The target is a response regulatory domain-containing protein from unclassified Chloroflexota, possibly just one domain of it: MVSLFLFWVEMRVVVFTGSRELSQNISLVLKMRWPELSLIEVSEAREAIELIHRQSPHVVILHFHPDAGDCPDLISQIRSFSDVPIIVLSKSQDVMDKVRVLEMGADDWIDPSSVPMEFIAKVNAILRRCPPTIITPSPLSSVAD

The starting design is a 63-residue minibinder: DSFFNSEGLRRLAEDFQEYRERHGKKGDPEEYQAFVEKLKRKHGDFLSEEELRYLARLVFENQ

Predicted starting complex, target first:
């Protein structure tokens, strides 16, 4: 058994999507590796911005549709105030879509038709470079996460 | 063929959750090995045996 006092990590994730099924599947995959997952689904850009300010998530996942005009603008808006890791999730086969979102400031791109271990591995890699705050239990109060 | 096949993914995630509820983390090496063999038997139509072994290693990394 790992020591309960030293280290545990709450993983805070914001998912920007209009698909409840996609959000639920992302939660299933991430909870396998990070059982203390806090995932919030949003479908409106304004709400996403406010949530990122308020919650300081460890990762933001943006579901990108090739026909939607809002995702690159949302990336740019987030980058105006935050260095939060951004992963774009998209089935687009257009290499220029990938180039565009990376140029706007996304950190990585995942095809949802890939395997679950690729998704976990990419999130692990981001967290190694930008680790979450380590929370040590306090005898006087519960940790607010 | 899609990673986001909800039914296959849900069945797989339930087995990981069940194991974690019983053992906390990676747990006893013998139980962990039996769990990996269970995954290979139950989920071979969703992911290959190699992929399932790698997924389990990745899930319990640093635990």
């Amino acid at each position: 058994m790992v020591s309960l006092f030293l280290f545990w990590v709450e993983m805070r994730v914001v998912v920007f999507t209009g698909s409840r099924e996609l959000s639920q599947n992302i939660s299933l995959v991430l909870k396998m590796r990070w059982p203390e997952l806090s995932l919030i689904e949003v479908s409106e850009a304004r709400e996403a911005i406010e949530l990122i300010h308020r919650q300081s998530p460890h990762v933001v996942i943006l579901h990108f549709h090739p026909d939607a005009g809002d995702c690159p603008d949302l990336i740019s808006q987030i980058r105006s105030f935050s260095d939060v890791p951004i992963i774009v999730l998209s089935k687009s086969q257009d290499v220029m879509d990938k180039v565009r979102v990376l140029e706007m400031g996304a950190d990585d791109w995942i095809d949802p038709s890939s395997v679950p271990m690729e998704f976990i591995a990419k999130v692990n890699a981001i967290l190694r470079r930008c680790p979450p705050t380590i929370i040590t239990p306090s005898p006087l109060s519960s940790v607010a996460d | 063929d899609s990673f986001f096949n909800s039914e296959g993914l849900r069945r797989l995630a339930e087995d990981f959750q069940e194991y974690r509820e019983r053992h906390g983390k990676k747990g006893d090496p013998e139980e962990y090995q039996a769990f990996v063999e269970k995954l290979k038997r139950k989920h071979g139509d969703f992911l290959s045996e190699e992929e399932l072994r790698y997924l389990a290693r990745l899930v319990f990394e640093n635990q």

The site on the target has two helical stretches, one running from Glu21 to Arg33 and the other from Pro116 to Asn124. Beside them lie the loop from Pro112 to Val115, the loop residues Pro35 and Lys91, and the strand residues His63 and Leu89. The binder meets this surface with its first and third helices and several loop residues.

Every structure and change in binding here comes from computation, not from experiment. Each candidate makes one swap in the binder and is compared with the working design, the best so far. The residues it is said to contact belong to the target.

What happens with tyrosine in place of Phe3, a binder loop residue resting on the target's Val29, Pro112, Ser113, Ser114 and Pro116?

Prediction: The swap is harmless but brings no gain, and it is not kept. The ring now lies against Ser114, Val115 and Pro116, away from Val29 and Pro112. It seems to trade one resting place for a comparable one.

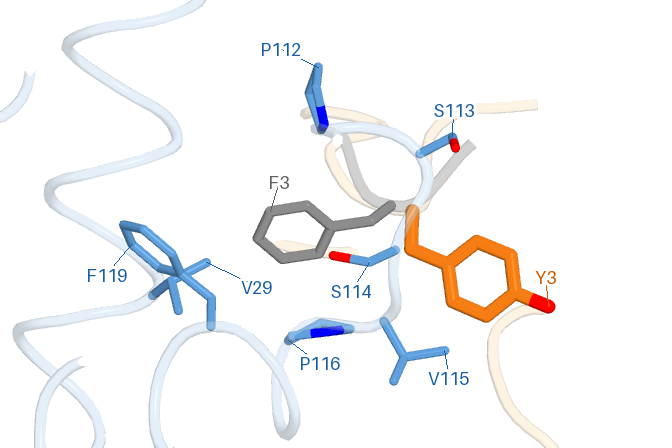
Tyrosine in place of Phe3 near Val29 and Pro112 to Pro116, with the old side chain gray, the new one orange and target residues blue. These views use one predicted model apiece and draw its polar contacts as dashes; some don't hold up in repeat predictions, and the text doesn't count them.

Leu55, in the binder's third helix, leans on the target's Met117. How does phenylalanine fare in its place?

Prediction: Computed binding goes down sharply. The ring reaches Met32 and Pro116 as well as Met117, but binder Leu58 loses its backbone hydrogen bond to Arg33, and binder Leu47 leaves Pro116. The extra bulk probably unseats its neighbors.

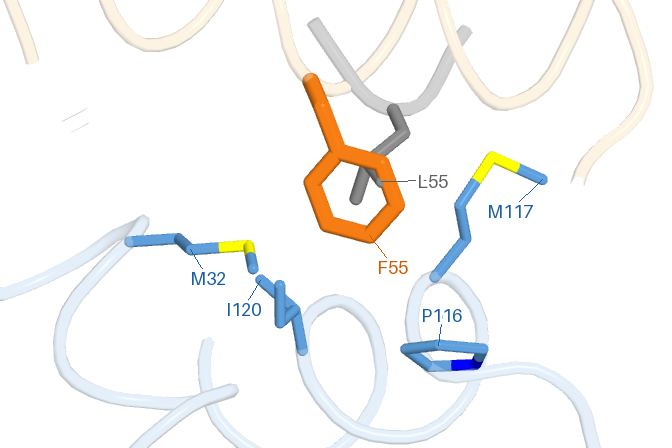
Phenylalanine in place of Leu55, with target Met32, Pro116, Met117 and Ile120.

In the binder's first helix, Phe16 covers the target's Met32. What does tyrosine do there?

Prediction: It is far inferior by the score, and no reliable bound arrangement emerges, so there are no contacts to interpret. One possibility is that the added hydroxyl lands in nonpolar surroundings without a hydrogen-bonding partner.

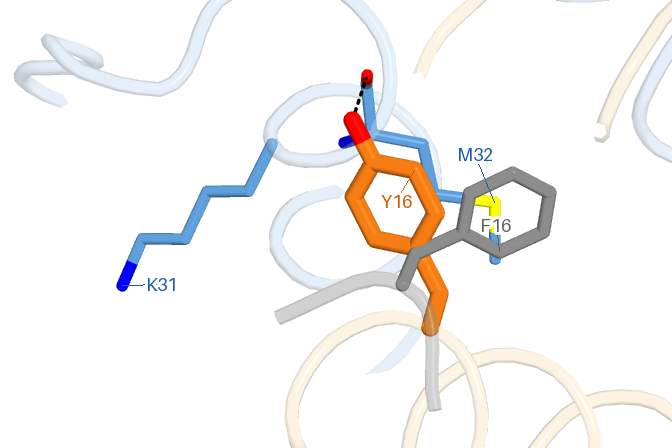
Tyrosine in place of Phe16, with target Lys31 and Met32.

Earlier in that helix, Leu9 sits against the target's Asn25, Leu28 and Val29. What about methionine in place of Leu9?

Prediction: Predicted affinity falls. Methionine keeps Val29 and extends to Met32 and Pro116, giving up Asn25 and Leu28, while binder Ala13 loses Met32. The longer, unbranched chain may intrude on space that other binder residues use.

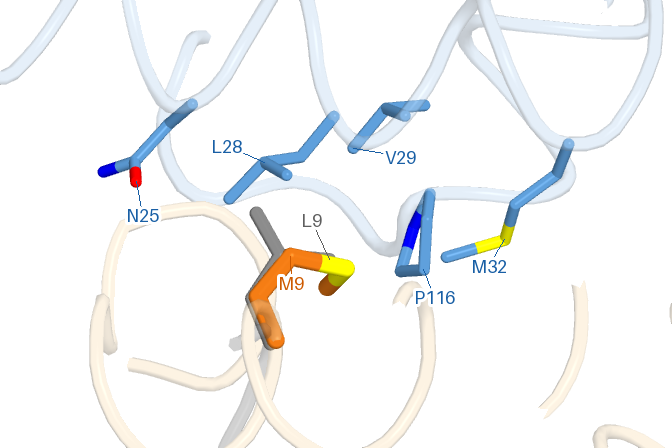
Methionine in place of Leu9, with target Asn25, Leu28, Val29, Met32 and Pro116.

Binder Arg20, also in the first helix, hydrogen bonds to the backbone of the target's Met32 and lies against Pro35. What follows from glutamate in its place?

Prediction: The swap is predicted to diminish binding. Glutamate only grazes Met32, and both of arginine's interactions disappear. A shorter, negatively charged side chain cannot donate a hydrogen bond to a backbone carbonyl, which likely accounts for the loss.

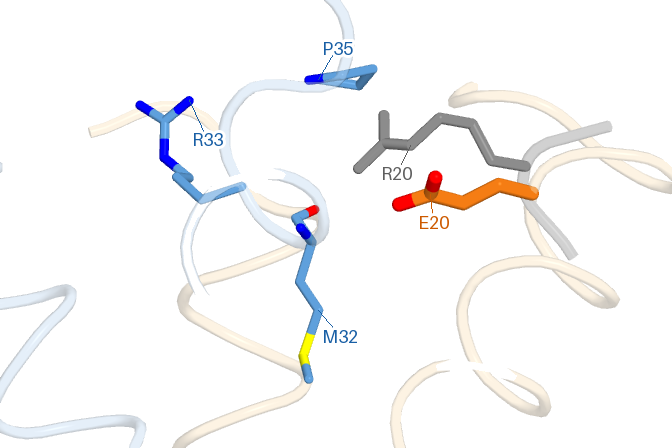
Glutamate in place of Arg20, with target Met32, Arg33 and Pro35.

In the binder's opening loop, Phe4 touches the target's Leu22 and Pro112. What comes of tyrosine in place of Phe4?

Prediction: Predicted affinity rises, and this candidate becomes the working design. Tyrosine keeps both contacts and adds Lys91. Binder Phe3 gains Ile26 and Phe119, and binder Leu9 exchanges Leu28 for Pro116. A hydroxyl may suit this partly polar edge, though the resettling of its neighbors could matter as much.

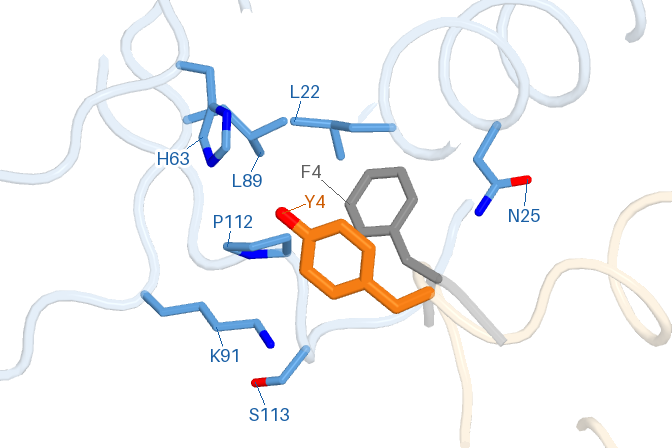
Tyrosine in place of Phe4, with target Leu22, Lys91 and Pro112.

Leu47, in a binder loop, nestles against the target's Val115 and Pro116. How does tryptophan in place of Leu47 compare?

Prediction: It is inferior by the score, so leucine stays. Tryptophan contacts Pro116 and Met117, and the binder shifts on the target, with its Tyr4 leaving Pro112. The large ring apparently cannot fit without moving the rest of the interface.

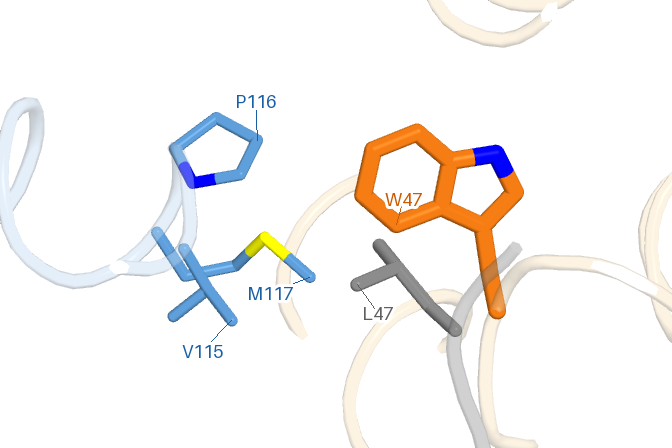
Tryptophan in place of Leu47, with target Val115, Pro116 and Met117.

Binder Tyr4 lies against the target's Leu22, Lys91 and Pro112. What if serine takes its place?

Prediction: Computed binding holds about level, and the working design keeps tyrosine. Serine merely brushes Glu21 and Asn25, so the ring's contacts, including Lys91, appear dispensable. Both residues carry a hydroxyl, which hints that polarity suits this position, but the contacts do not explain the tie.

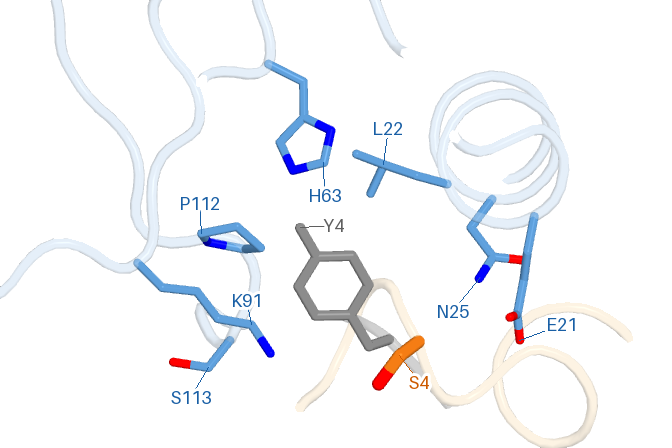
Serine in place of Tyr4, with target Glu21, Leu22, Asn25, Lys91 and Pro112.

With Tyr4 present, binder Leu9 touches the target's Asn25, Val29 and Pro116. What does methionine in place of Leu9 do in this setting?

Prediction: Predicted affinity falls steeply. Methionine again settles on Val29, Met32 and Pro116, and binder Ala13 again loses Met32. The same pattern in two backgrounds strengthens the inference that leucine's compact, branched shape fits here.

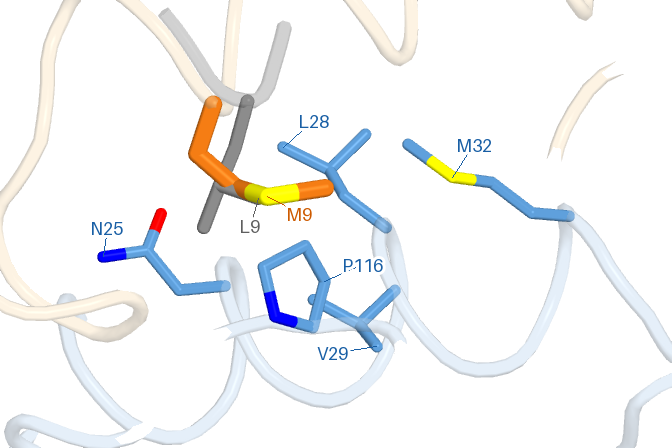
Methionine in place of Leu9 in the Tyr4 design, with target Asn25, Val29, Met32 and Pro116.

What is the effect of valine in place of Leu47, the binder's contact with the target's Val115 and Pro116?

Prediction: This swap is predicted to be very harmful. Valine touches Met117 instead, binder Leu58 loses Met117, and binder Ala13 and Val59 both lose Met32. Valine is probably too short to stand in for leucine, and the disturbance spreads to both helices.

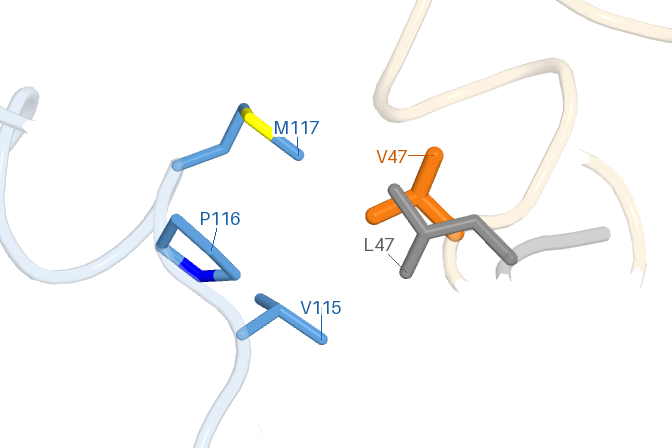
Valine in place of Leu47, with target Val115, Pro116 and Met117.

Near the start of the binder, Ser2 makes only glancing contact with the target's Ser113 and Ser114. Does alanine in its place change anything?

Prediction: The two are about equal by the score, and serine stays. Alanine skims Ser113 through Pro116, and binder Asp1 picks up Ser113. Such light contacts presumably contribute little with either side chain.

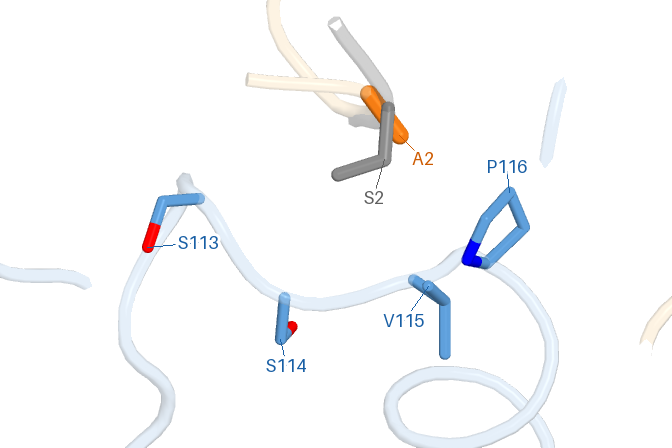
Alanine in place of Ser2, with target Ser113, Ser114, Val115 and Pro116.

How does the design respond to glutamine in place of Leu55, which rests on the target's Met117?

Prediction: Computed binding goes down a long way, even though glutamine stays on Met117 and adds a hydrogen bond to its backbone. That bond may not repay the cost of burying a polar amide. Taken with phenylalanine, this suggests the position needs both leucine's size and its nonpolar character.

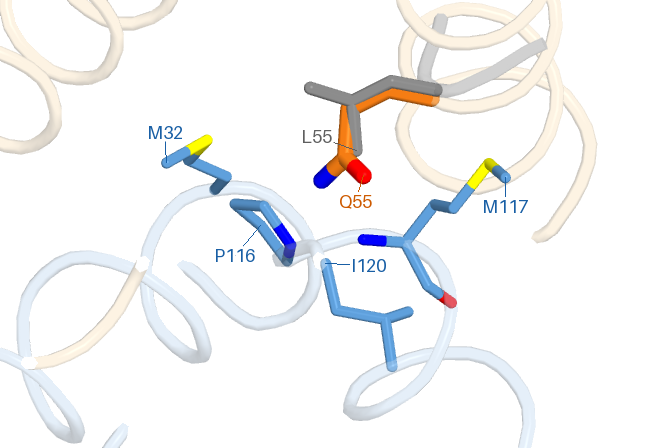
Glutamine in place of Leu55, with target Met32, Pro116, Met117 and Ile120.

And isoleucine in place of Leu47, beside the target's Val115 and Pro116?

Prediction: The candidate is far inferior by the score. Isoleucine makes no lasting contact with the target. It has leucine's atoms but, like valine, branches next to the backbone. Since tryptophan also fares worse, leucine's particular shape and reach seem to matter more than hydrophobicity alone.

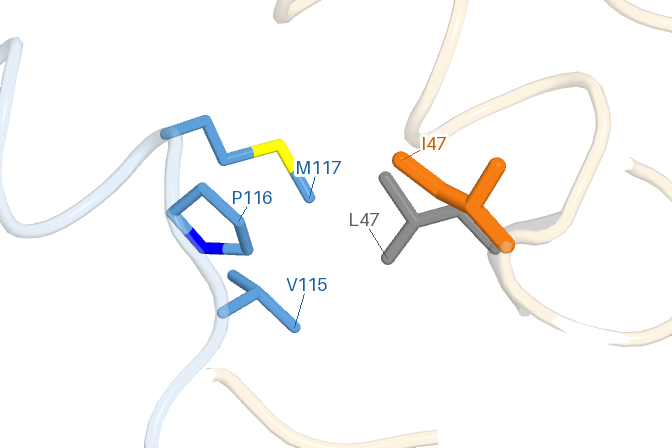
Isoleucine in place of Leu47, with target Val115, Pro116 and Met117.

Ser6, in the binder's first helix, hydrogen bonds to the target's Glu21 and Asn25. What does asparagine in its place bring?

Prediction: Predicted affinity hardly moves, and serine is retained. Asparagine drops the bond to Glu21, but keeps one to Asn25 and also presses against that residue. Either small polar side chain appears adequate here.

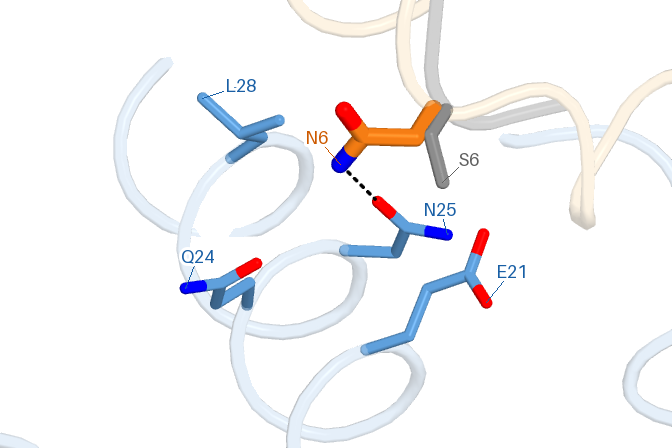
Asparagine in place of Ser6, with target Glu21, Gln24, Asn25 and Leu28.

Further along that helix, Ala13 meets the target's Leu28 and Met32. What happens with isoleucine in place of Ala13?

Prediction: The swap is predicted to diminish binding greatly. Isoleucine touches the same two residues, but binder Arg20 loses Pro35, and binder Leu9 and Leu47 lose Pro116. The larger side chain likely acts as a wedge where alanine lets the helix lie close.

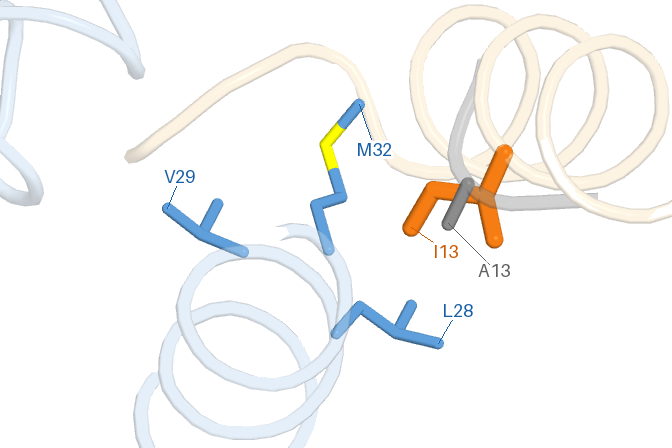
Isoleucine in place of Ala13, with target Leu28, Val29 and Met32.

Glu51, in the binder's third helix, lies along the target's Met117. How does phenylalanine in its place perform?

Prediction: Computed binding goes down heavily, and the complex has no trustworthy arrangement. An aromatic ring can pair well with methionine, but here it may be too bulky or too nonpolar. Without dependable contacts, the cause stays uncertain.

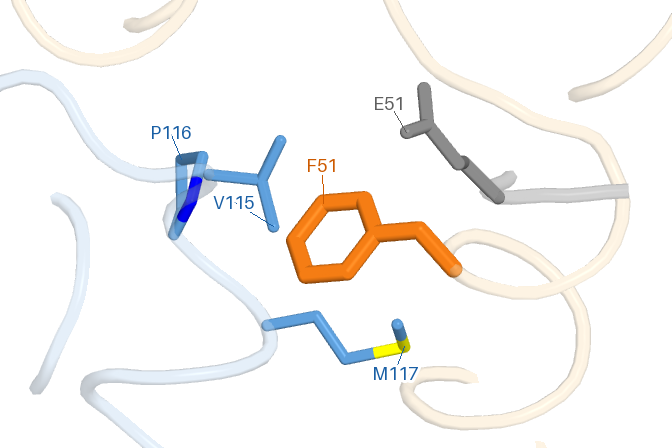
Phenylalanine in place of Glu51, with target Val115, Pro116 and Met117.

What about glutamine in place of Glu51, at the same contact with the target's Met117?

Prediction: It is predicted to be harmless, without a gain that would carry it forward. Glutamine still touches Met117, although binder Phe3 loses Ile26. The negative charge seems unnecessary so long as the side chain keeps a similar shape and stays polar.

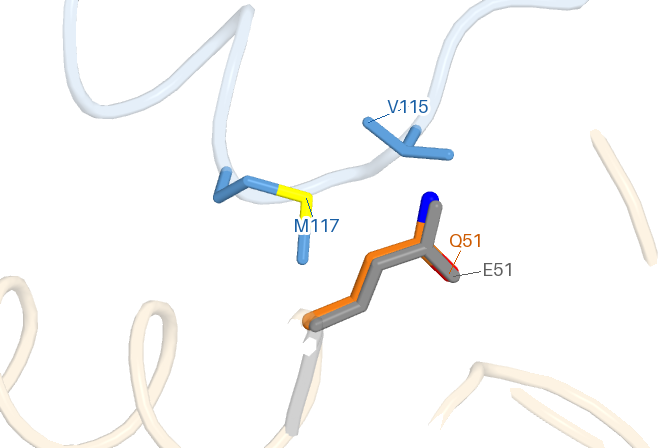
Glutamine in place of Glu51, with target Val115 and Met117.

In a loop near the binder's far end, Glu61 only just reaches the target's Arg33, Asn124 and Arg128. What does glutamine do in its place?

Prediction: Computed binding is essentially unchanged, and glutamate stays. Glutamine remains in faint contact with Arg33 and Asn124. Despite the nearby arginines, the charge apparently adds little at this loosely held edge.

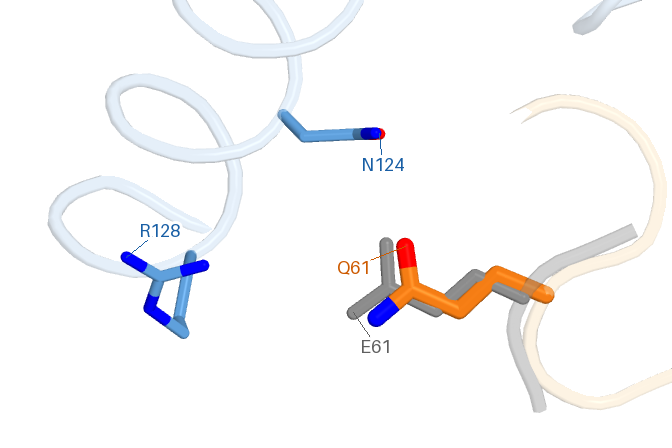
Glutamine in place of Glu61, with target Asn124 and Arg128.

In the working design, Phe3 sits among the target's Ile26, Val29, Leu89, Pro112 and Phe119. What results from leucine in place of Phe3?

Prediction: Leucine is predicted to boost binding, and it joins the working design. Its side chain keeps Leu89 and Pro112, while its backbone forms hydrogen bonds with Asn25 and with the backbone of Pro112. A smaller side chain may let the loop settle close enough to make these bonds, which neither aromatic residue does.

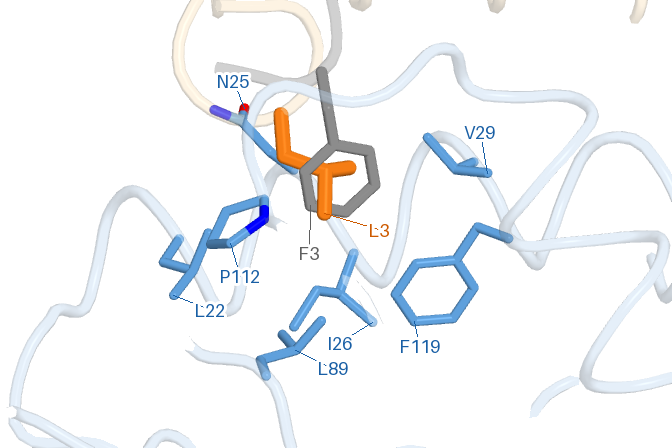
Leucine in place of Phe3, with target Asn25, Val29, Leu89, Pro112 and Phe119.

The best design overall carries leucine in place of Phe3 and tyrosine in place of Phe4. It is superior to the starting design by the score, and its interface is modelled with confidence: DSLYNSEGLRRLAEDFQEYRERHGKKGDPEEYQAFVEKLKRKHGDFLSEEELRYLARLVFENQ

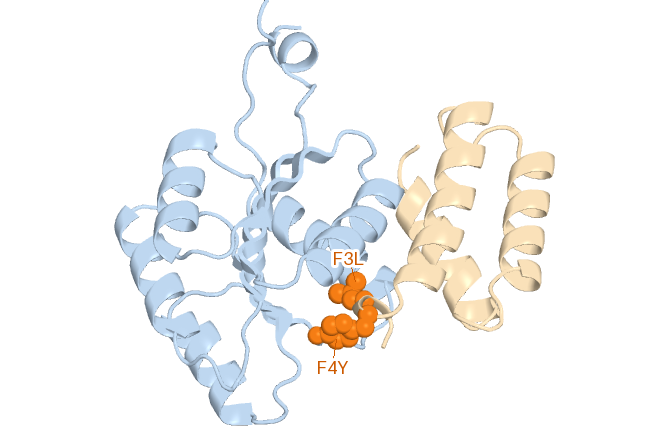
The final complex, with the target pale blue, the binder pale orange and the changed side chains as orange spheres.

So what does this target want from a binder? The predictions favor a closely fitted nonpolar core around the target's Val29, Met32, Pro116 and Met117. On the binder's first helix, that means leucine at 9, a small alanine at 13 and phenylalanine at 16, with Arg20 bonding to the target's backbone. Leucines at binder positions 47 and 55 cover the stretch from Val115 to Met117. Binder Leu58 and Val59 also contribute contacts, though neither is varied.

In the binder's opening loop, the predictions favor leucine at 3, with its backbone bonded to the target, and tyrosine at 4, where serine does about as well. The rim is more forgiving, accepting serine or alanine at binder position 2, serine or asparagine at 6, and glutamate or glutamine at 51 and 61.

The changes they disfavor are added bulk at binder positions 13, 47, 51 and 55, polar groups at 16 and 55, methionine at 9, glutamate at 20, and branching next to the backbone at 47. A swap that gains contacts of its own can still lower predicted affinity, often while its neighbors lose theirs.